Client: The target is a CopG family transcriptional regulator from Actinomycetota.

Target sequence: MVRPTSLRLPDPVKDRLDRRAASGHEKPSSLAVRLIDEGLRMDDHPGVSFHDSAAHGRVACLAGGPDVAEVIDVLTGLDAQGEDRIVETATWFGIHPSRVRAAMGYYAAFRDEIDLQIHLRRREAAELRGRYEVEQALLE

Starting minibinder: RVEELDEDDKETLRAALSLLDELEDKGLEEKIESLEKILDILISIGGRRFFRYKQALKEYSSSSSSSSEEELSFLIFALKDFIEKVLRE

This is the structural model for those sequences.
Amino acid sequence: MVRPTSLRLPDPVKDRLDRRAASGHEKPSSLAVRLIDEGLRMDDHPGVSFHDSAAHGRVACLAGGPDVAEVIDVLTGLDAQGEDRIVETATWFGIHPSRVRAAMGYYAAFRDEIDLQIHLRRREAAELRGRYEVEQALLE
Amino acid sequence: RVEELDEDDKETLRAALSLLDELEDKGLEEKIESLEKILDILISIGGRRFFRYKQALKEYSSSSSSSSEEELSFLIFALKDFIEKVLRE
């Protein structure tokens, strides 16, 4: 169910919104909804930000750091348990363990979003690796 | 602590080199997209050793300053050189 809301934007804000929407080939209203949602998520998850990935579209990331999907993919693949798992993930990316916990908090709130991102990245990697392997097999 | 790459990991590095060679024929937007996909593969096996190249690509892509194809070509060259170095370890 969608509940309408009217917003009166100051001219400079409206101008910035329109320019950003145009550069991203996106409707201004769609961009506004997304920015409001992302802003609210950032309030709930300090240290999480969002960026446009050329390969993966709009994704959550640790500000100045790896994508949440990258952190969670590594975290879930480790044999270590408990705090050791968090510390090993942090070492993997060269970040503080508290940032791994921030990614875990975001994942807990948006599991389906991050699980899909991980799945698509894994499929992509497998397809690229498979193409190379077929090409190498032809040269035997 | 140092862990040696297994042979499967080394073959993945060789795959990455081959894919990086193919980038020279692509347009700028396709180069950036493909390079990011290659870096995803590399990070899955090398972690922090490759993550800095993804950060460099992210900074290149988000810069409002005039970023040249020369900067991207240098990044690709540096990455290829690093992969070759890792394979010699």

Consultant: All the structures and binding effects we discuss are computed predictions, not experimental measurements.

Client: What does the first step, E11L+S44R on the binder, do?

Consultant: E11, in helix 1, rests against target Y132, while S44, in helix 2, grazes target W92. The modelled interface improves, and this becomes the incumbent, the design we build on. L11 contacts target Y132 and E133, and R44 forms a salt bridge with target D73, though near target R122. Both the nonpolar contact and the charge pair could help, but this step cannot separate them.

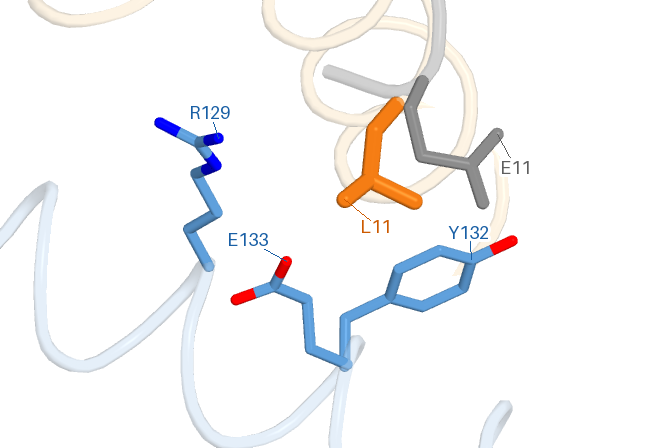
E11L beside target R129, Y132 and E133, with the old side chain gray, the new one orange and target residues blue. Throughout, dashed lines are the polar contacts of just the one model drawn; the text counts only contacts that most of the models share.

Client: And L19F?

Consultant: L19, in helix 1, leans on target L128. The swap scores above the incumbent and is kept. F19 has the same partner, so its larger ring probably covers that hydrophobic side chain more fully.

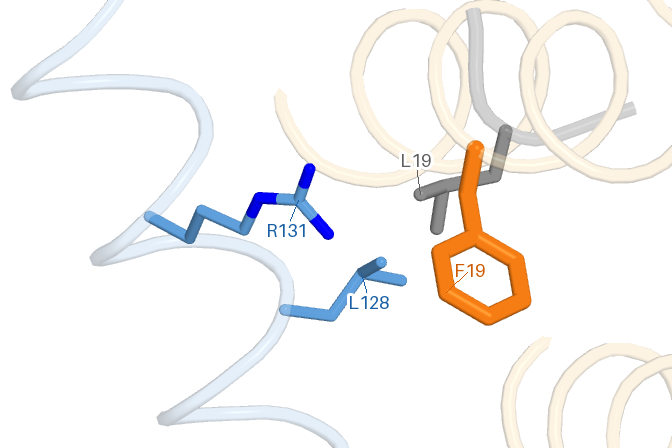
L19F with target L128 and R131.

Client: What about I38F+I41T?

Consultant: Both isoleucines sit in helix 2 and touch target L128, with I41 also meeting target A125. The pair is expected to reduce affinity sharply and is dropped. No reliable bound arrangement emerges. Crowding by the ring or lost hydrophobic contact at threonine could be responsible.

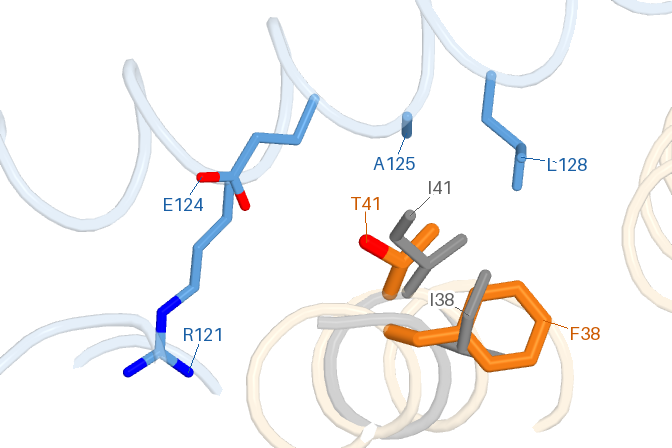
I38F+I41T overlaid on the earlier pose, with target R121, E124, A125 and L128.

Client: How does Q55M fare?

Consultant: Q55, in helix 3, only brushes target G64. The variant scores level with the incumbent, so glutamine stays. Methionine lies against target G64 and G65, and binder F19 reaches target Y132, but these additions apparently count for little.

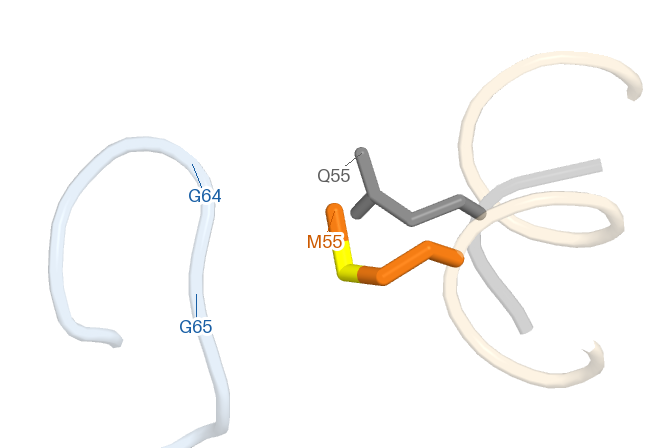
Q55M beside target G64 and G65.

Client: What happens with A15E?

Consultant: A15, in helix 1, nestles against target L128 and Y132. The modelled interface deteriorates severely, and alanine is retained. The binder can no longer be placed with confidence. Glutamate is probably too long and too polar for this snug spot.

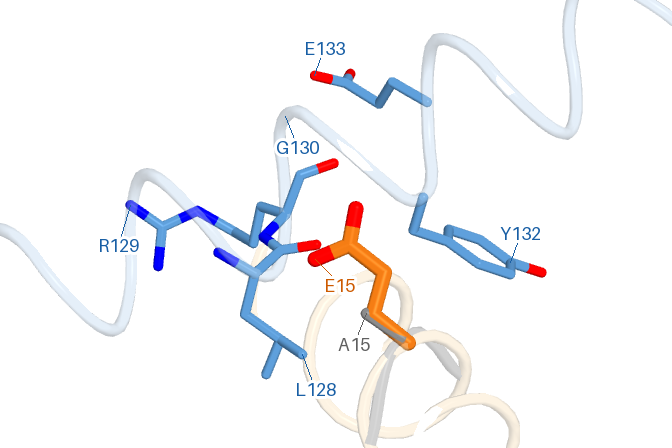
A15E overlaid on the earlier pose, with target L128, R129, Y132 and E133.

Client: And D40N?

Consultant: D40, in helix 2, hydrogen-bonds to target H56 and pairs with target R121, but lies near the target's acidic D67 and E70. This swap is expected to enhance affinity and carries forward. N40 keeps the hydrogen bond and still touches R121, without the salt bridge. Relief from charge repulsion plausibly outweighs that loss, while asparagine preserves the shape.

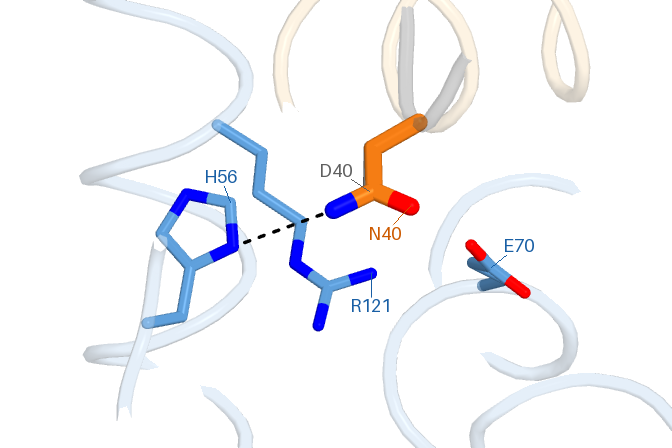
D40N among target H56, E70 and R121.

Client: What comes of R14E+F51S?

Consultant: R14, in helix 1, contacts target Y132, and F51, in helix 3, covers target G65 and P66. The variant scores far below the incumbent and is discarded. It has no dependable pose to inspect. Removing the aromatic cover may hurt, as may reversing a charge beside Y132.

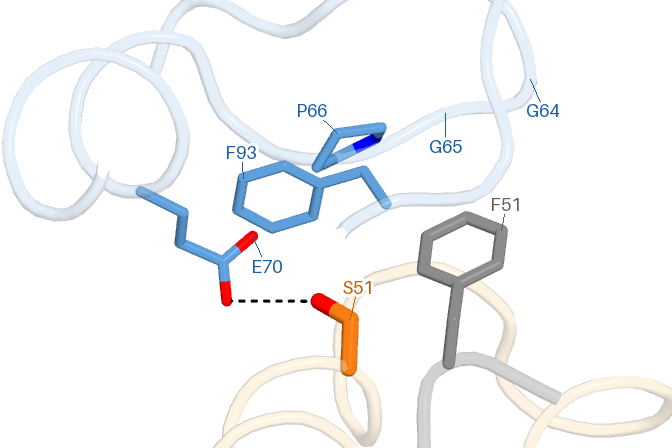
F51S with target G64, G65, P66, E70 and F93.

Client: How about E36Q?

Consultant: E36, in helix 2, hydrogen-bonds to target S53 and the backbone of target A54 and A55. Predicted affinity is essentially unchanged, so E36 remains. Glutamine loses those bonds but still touches both alanines, while binder R44 gains a backbone hydrogen bond with target W92. The negative charge appears dispensable.

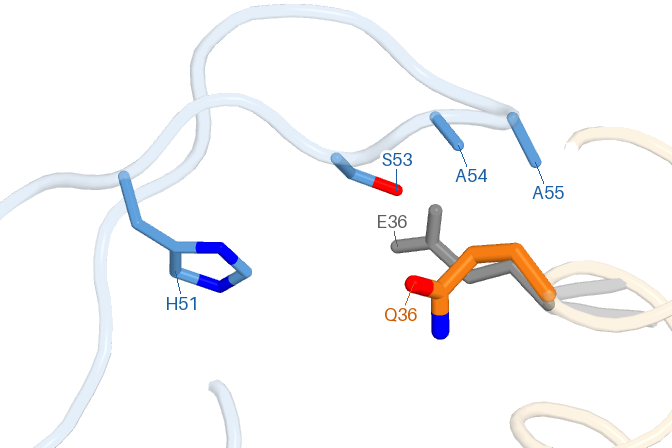
E36Q near target H51, S53, A54 and A55.

Client: What does E22F do?

Consultant: E22, in helix 1, forms a salt bridge with target R131 but sits close to target E135. The modelled interface holds steady, and the swap is not adopted. F22 finds no lasting partner. Losing an attraction and a repulsion together may roughly cancel out.

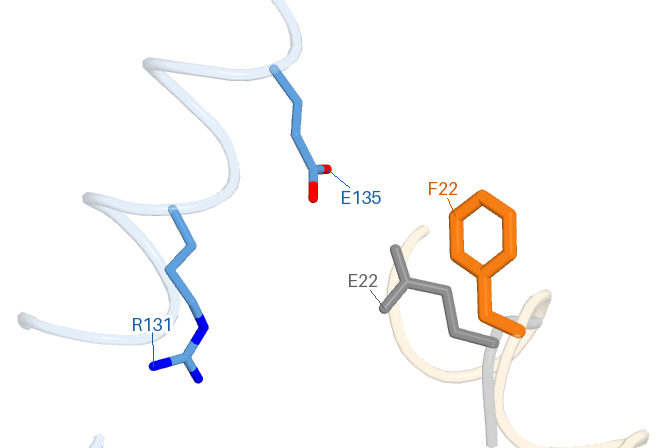
E22F with target R131 and E135.

Client: And E33Y?

Consultant: E33, in helix 2, touches target A55. This step scores about the same as the incumbent, which stands. Tyrosine reaches target A54 as well, but binder E36 loses its packing against A55, so contact may simply be redistributed.

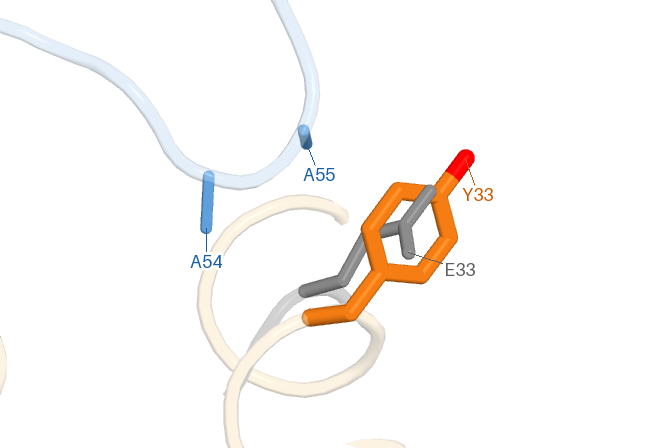
E33Y beside target A54 and A55.

Client: Where does R1K+R44T lead?

Consultant: R1, in the binder's opening loop, has no stable target contact, and R44 pairs with target D73 near target R122. Expected affinity hardly moves, and neither swap is kept. K1 stays unengaged, while T44 meets target V74. The D73 salt bridge therefore seems replaceable, perhaps because repulsion from R122 offsets it.

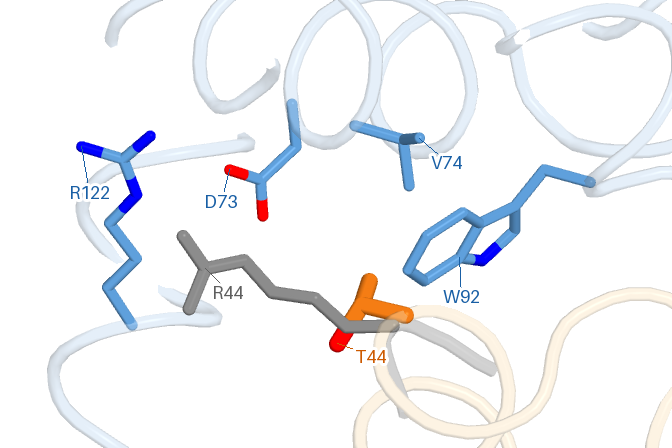
R44T among target D73, V74, W92 and R122.

Client: What about I45M+R48L?

Consultant: I45, in helix 2, skims target W92. R48, in helix 3, shares a backbone hydrogen bond with that tryptophan and lies against target F93 and G94. The modelled interface deteriorates, so both swaps are dropped. M45 remains marginal, and L48 keeps the bond and G94 but loses F93. Binder T12 also loses its hydrogen bond to target R129. Those losses may explain the decline, though neither swap can be singled out.

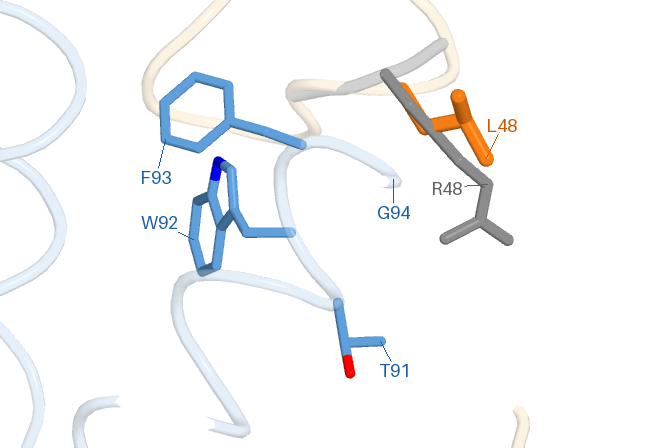
R48L with target T91, W92, F93 and G94.

Client: How does R14K+E36L turn out?

Consultant: Binder R14 rests on target Y132, and E36 bonds to the target's S53 to A55 stretch. A large reduction in affinity is expected, and the incumbent stays. K14 still touches Y132, but L36 holds only A54. Binder E33, N40 and K58 also lose packing against target A55, H56 and H51, respectively. Since glutamine is tolerated without the hydrogen bonds, their loss alone is an unlikely cause. A branched, nonpolar leucine may fit this polar edge poorly, although this step does not isolate it.

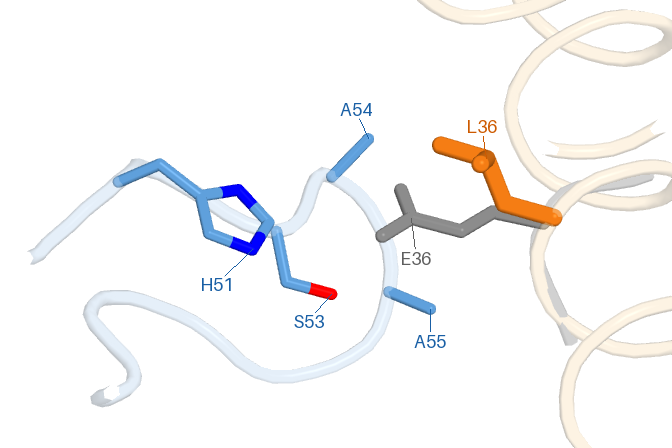
E36L near target H51, S53, A54 and A55.

Client: And A15K?

Consultant: Binder A15 still sits against target L128 and Y132. Lysine scores far below the incumbent and is rejected. As with glutamate, no trustworthy placement results. Both charges fail, which suggests that the problem is bulk or burying a charge of either sign.

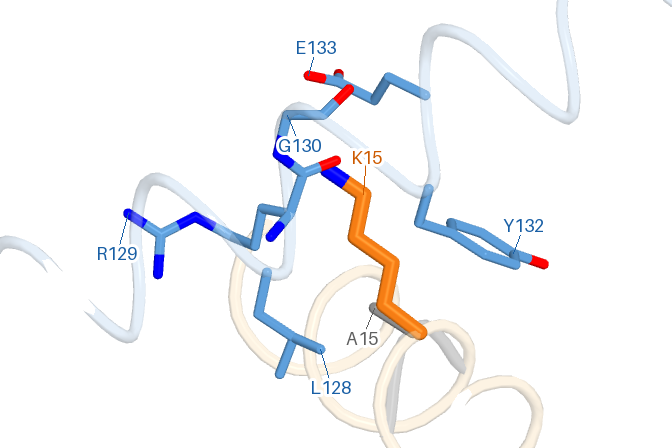
A15K overlaid on the earlier pose, with target L128, R129, Y132 and E133.

Client: What does L11H bring?

Consultant: Binder L11 lies across target R129, Y132 and E133. The swap is expected to reduce affinity, so leucine remains. Histidine keeps the latter two and hydrogen-bonds to E133, but loses R129. Elsewhere, binder F19 gains target R131, and N40 loses packing on target H56. Leucine's nonpolar coverage seems more useful here than an added polar bond.

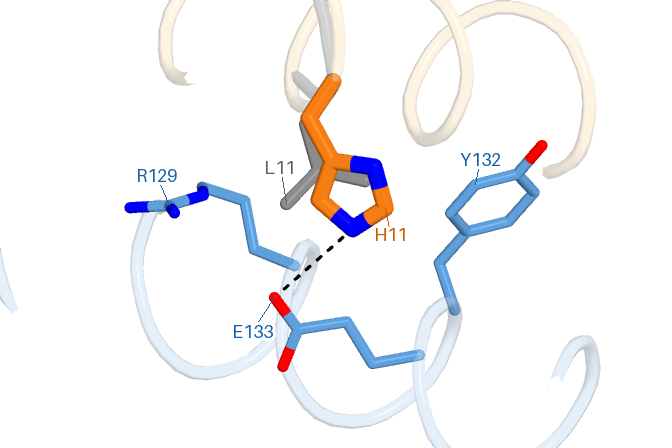
L11H beside target R129, Y132 and E133.

Client: How about D8E+K58R?

Consultant: D8, in helix 1, scarcely reaches target R129, while K58, in helix 3, touches target H51. The modelled interface improves, giving a new incumbent. E8 lies against R129 and forms a salt bridge with it. R58 hydrogen-bonds to target H51 and the target G65 backbone, and pairs with target D67. Both swaps keep their charge while extending their reach, which probably helps, though their shares are unknown.

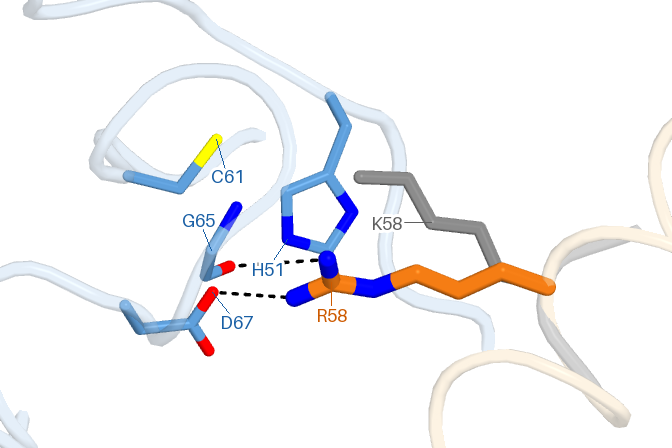
K58R among target H51, C61, G65 and D67.

Client: And R14K alone?

Consultant: Binder R14 leans on target Y132. The variant scores on a par with the incumbent, so arginine stays. Lysine makes the same contact and seems an adequate substitute. That points to E36L as the likely cause of the earlier pair's decline.

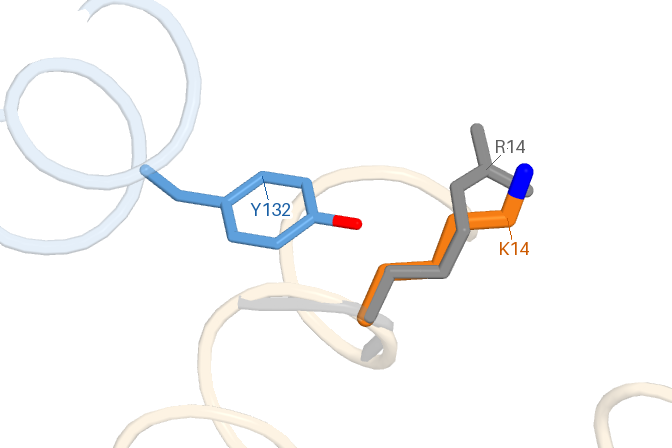
R14K beside target Y132.

Client: Which design is best overall?

Consultant: The one carrying D8E+E11L+L19F+D40N+S44R+K58R. It scores far above the start, and its interface is predicted with confidence.

Final sequence: RVEELDEEDKLTLRAALSFLDELEDKGLEEKIESLEKILNILIRIGGRRFFRYKQALREYSSSSSSSSEEELSFLIFALKDFIEKVLRE

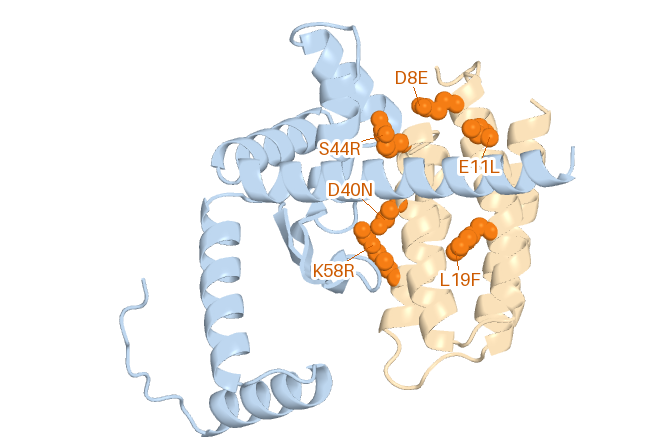
The whole final complex, with the target pale blue, the binder pale orange and side chains that differ from the start as orange spheres.

Client: So what does this target want from a binder?

Consultant: Along the target helix bearing L128 and Y132, the predictions favor close nonpolar contact: leucine at binder position 11, a small alanine at 15 and phenylalanine at 19. They also favor keeping binder I38 and I41 there, F51 over target G65 and P66, and R48 against target F93, although that evidence comes from paired swaps.

Near the target's acidic D67 and E70, they prefer a neutral hydrogen-bonding asparagine at binder position 40. Long charged side chains at 8 and 58, glutamate facing target R129 and arginine facing target D67, are favored together. Binder position 36 appears to need a polar side chain, charged or neutral.

They argue against long charged residues at 15, histidine at 11, aspartate at 40 and probably leucine at 36. The swaps at 22, 33 and 55 make little difference, so an added contact does not by itself mean higher predicted affinity.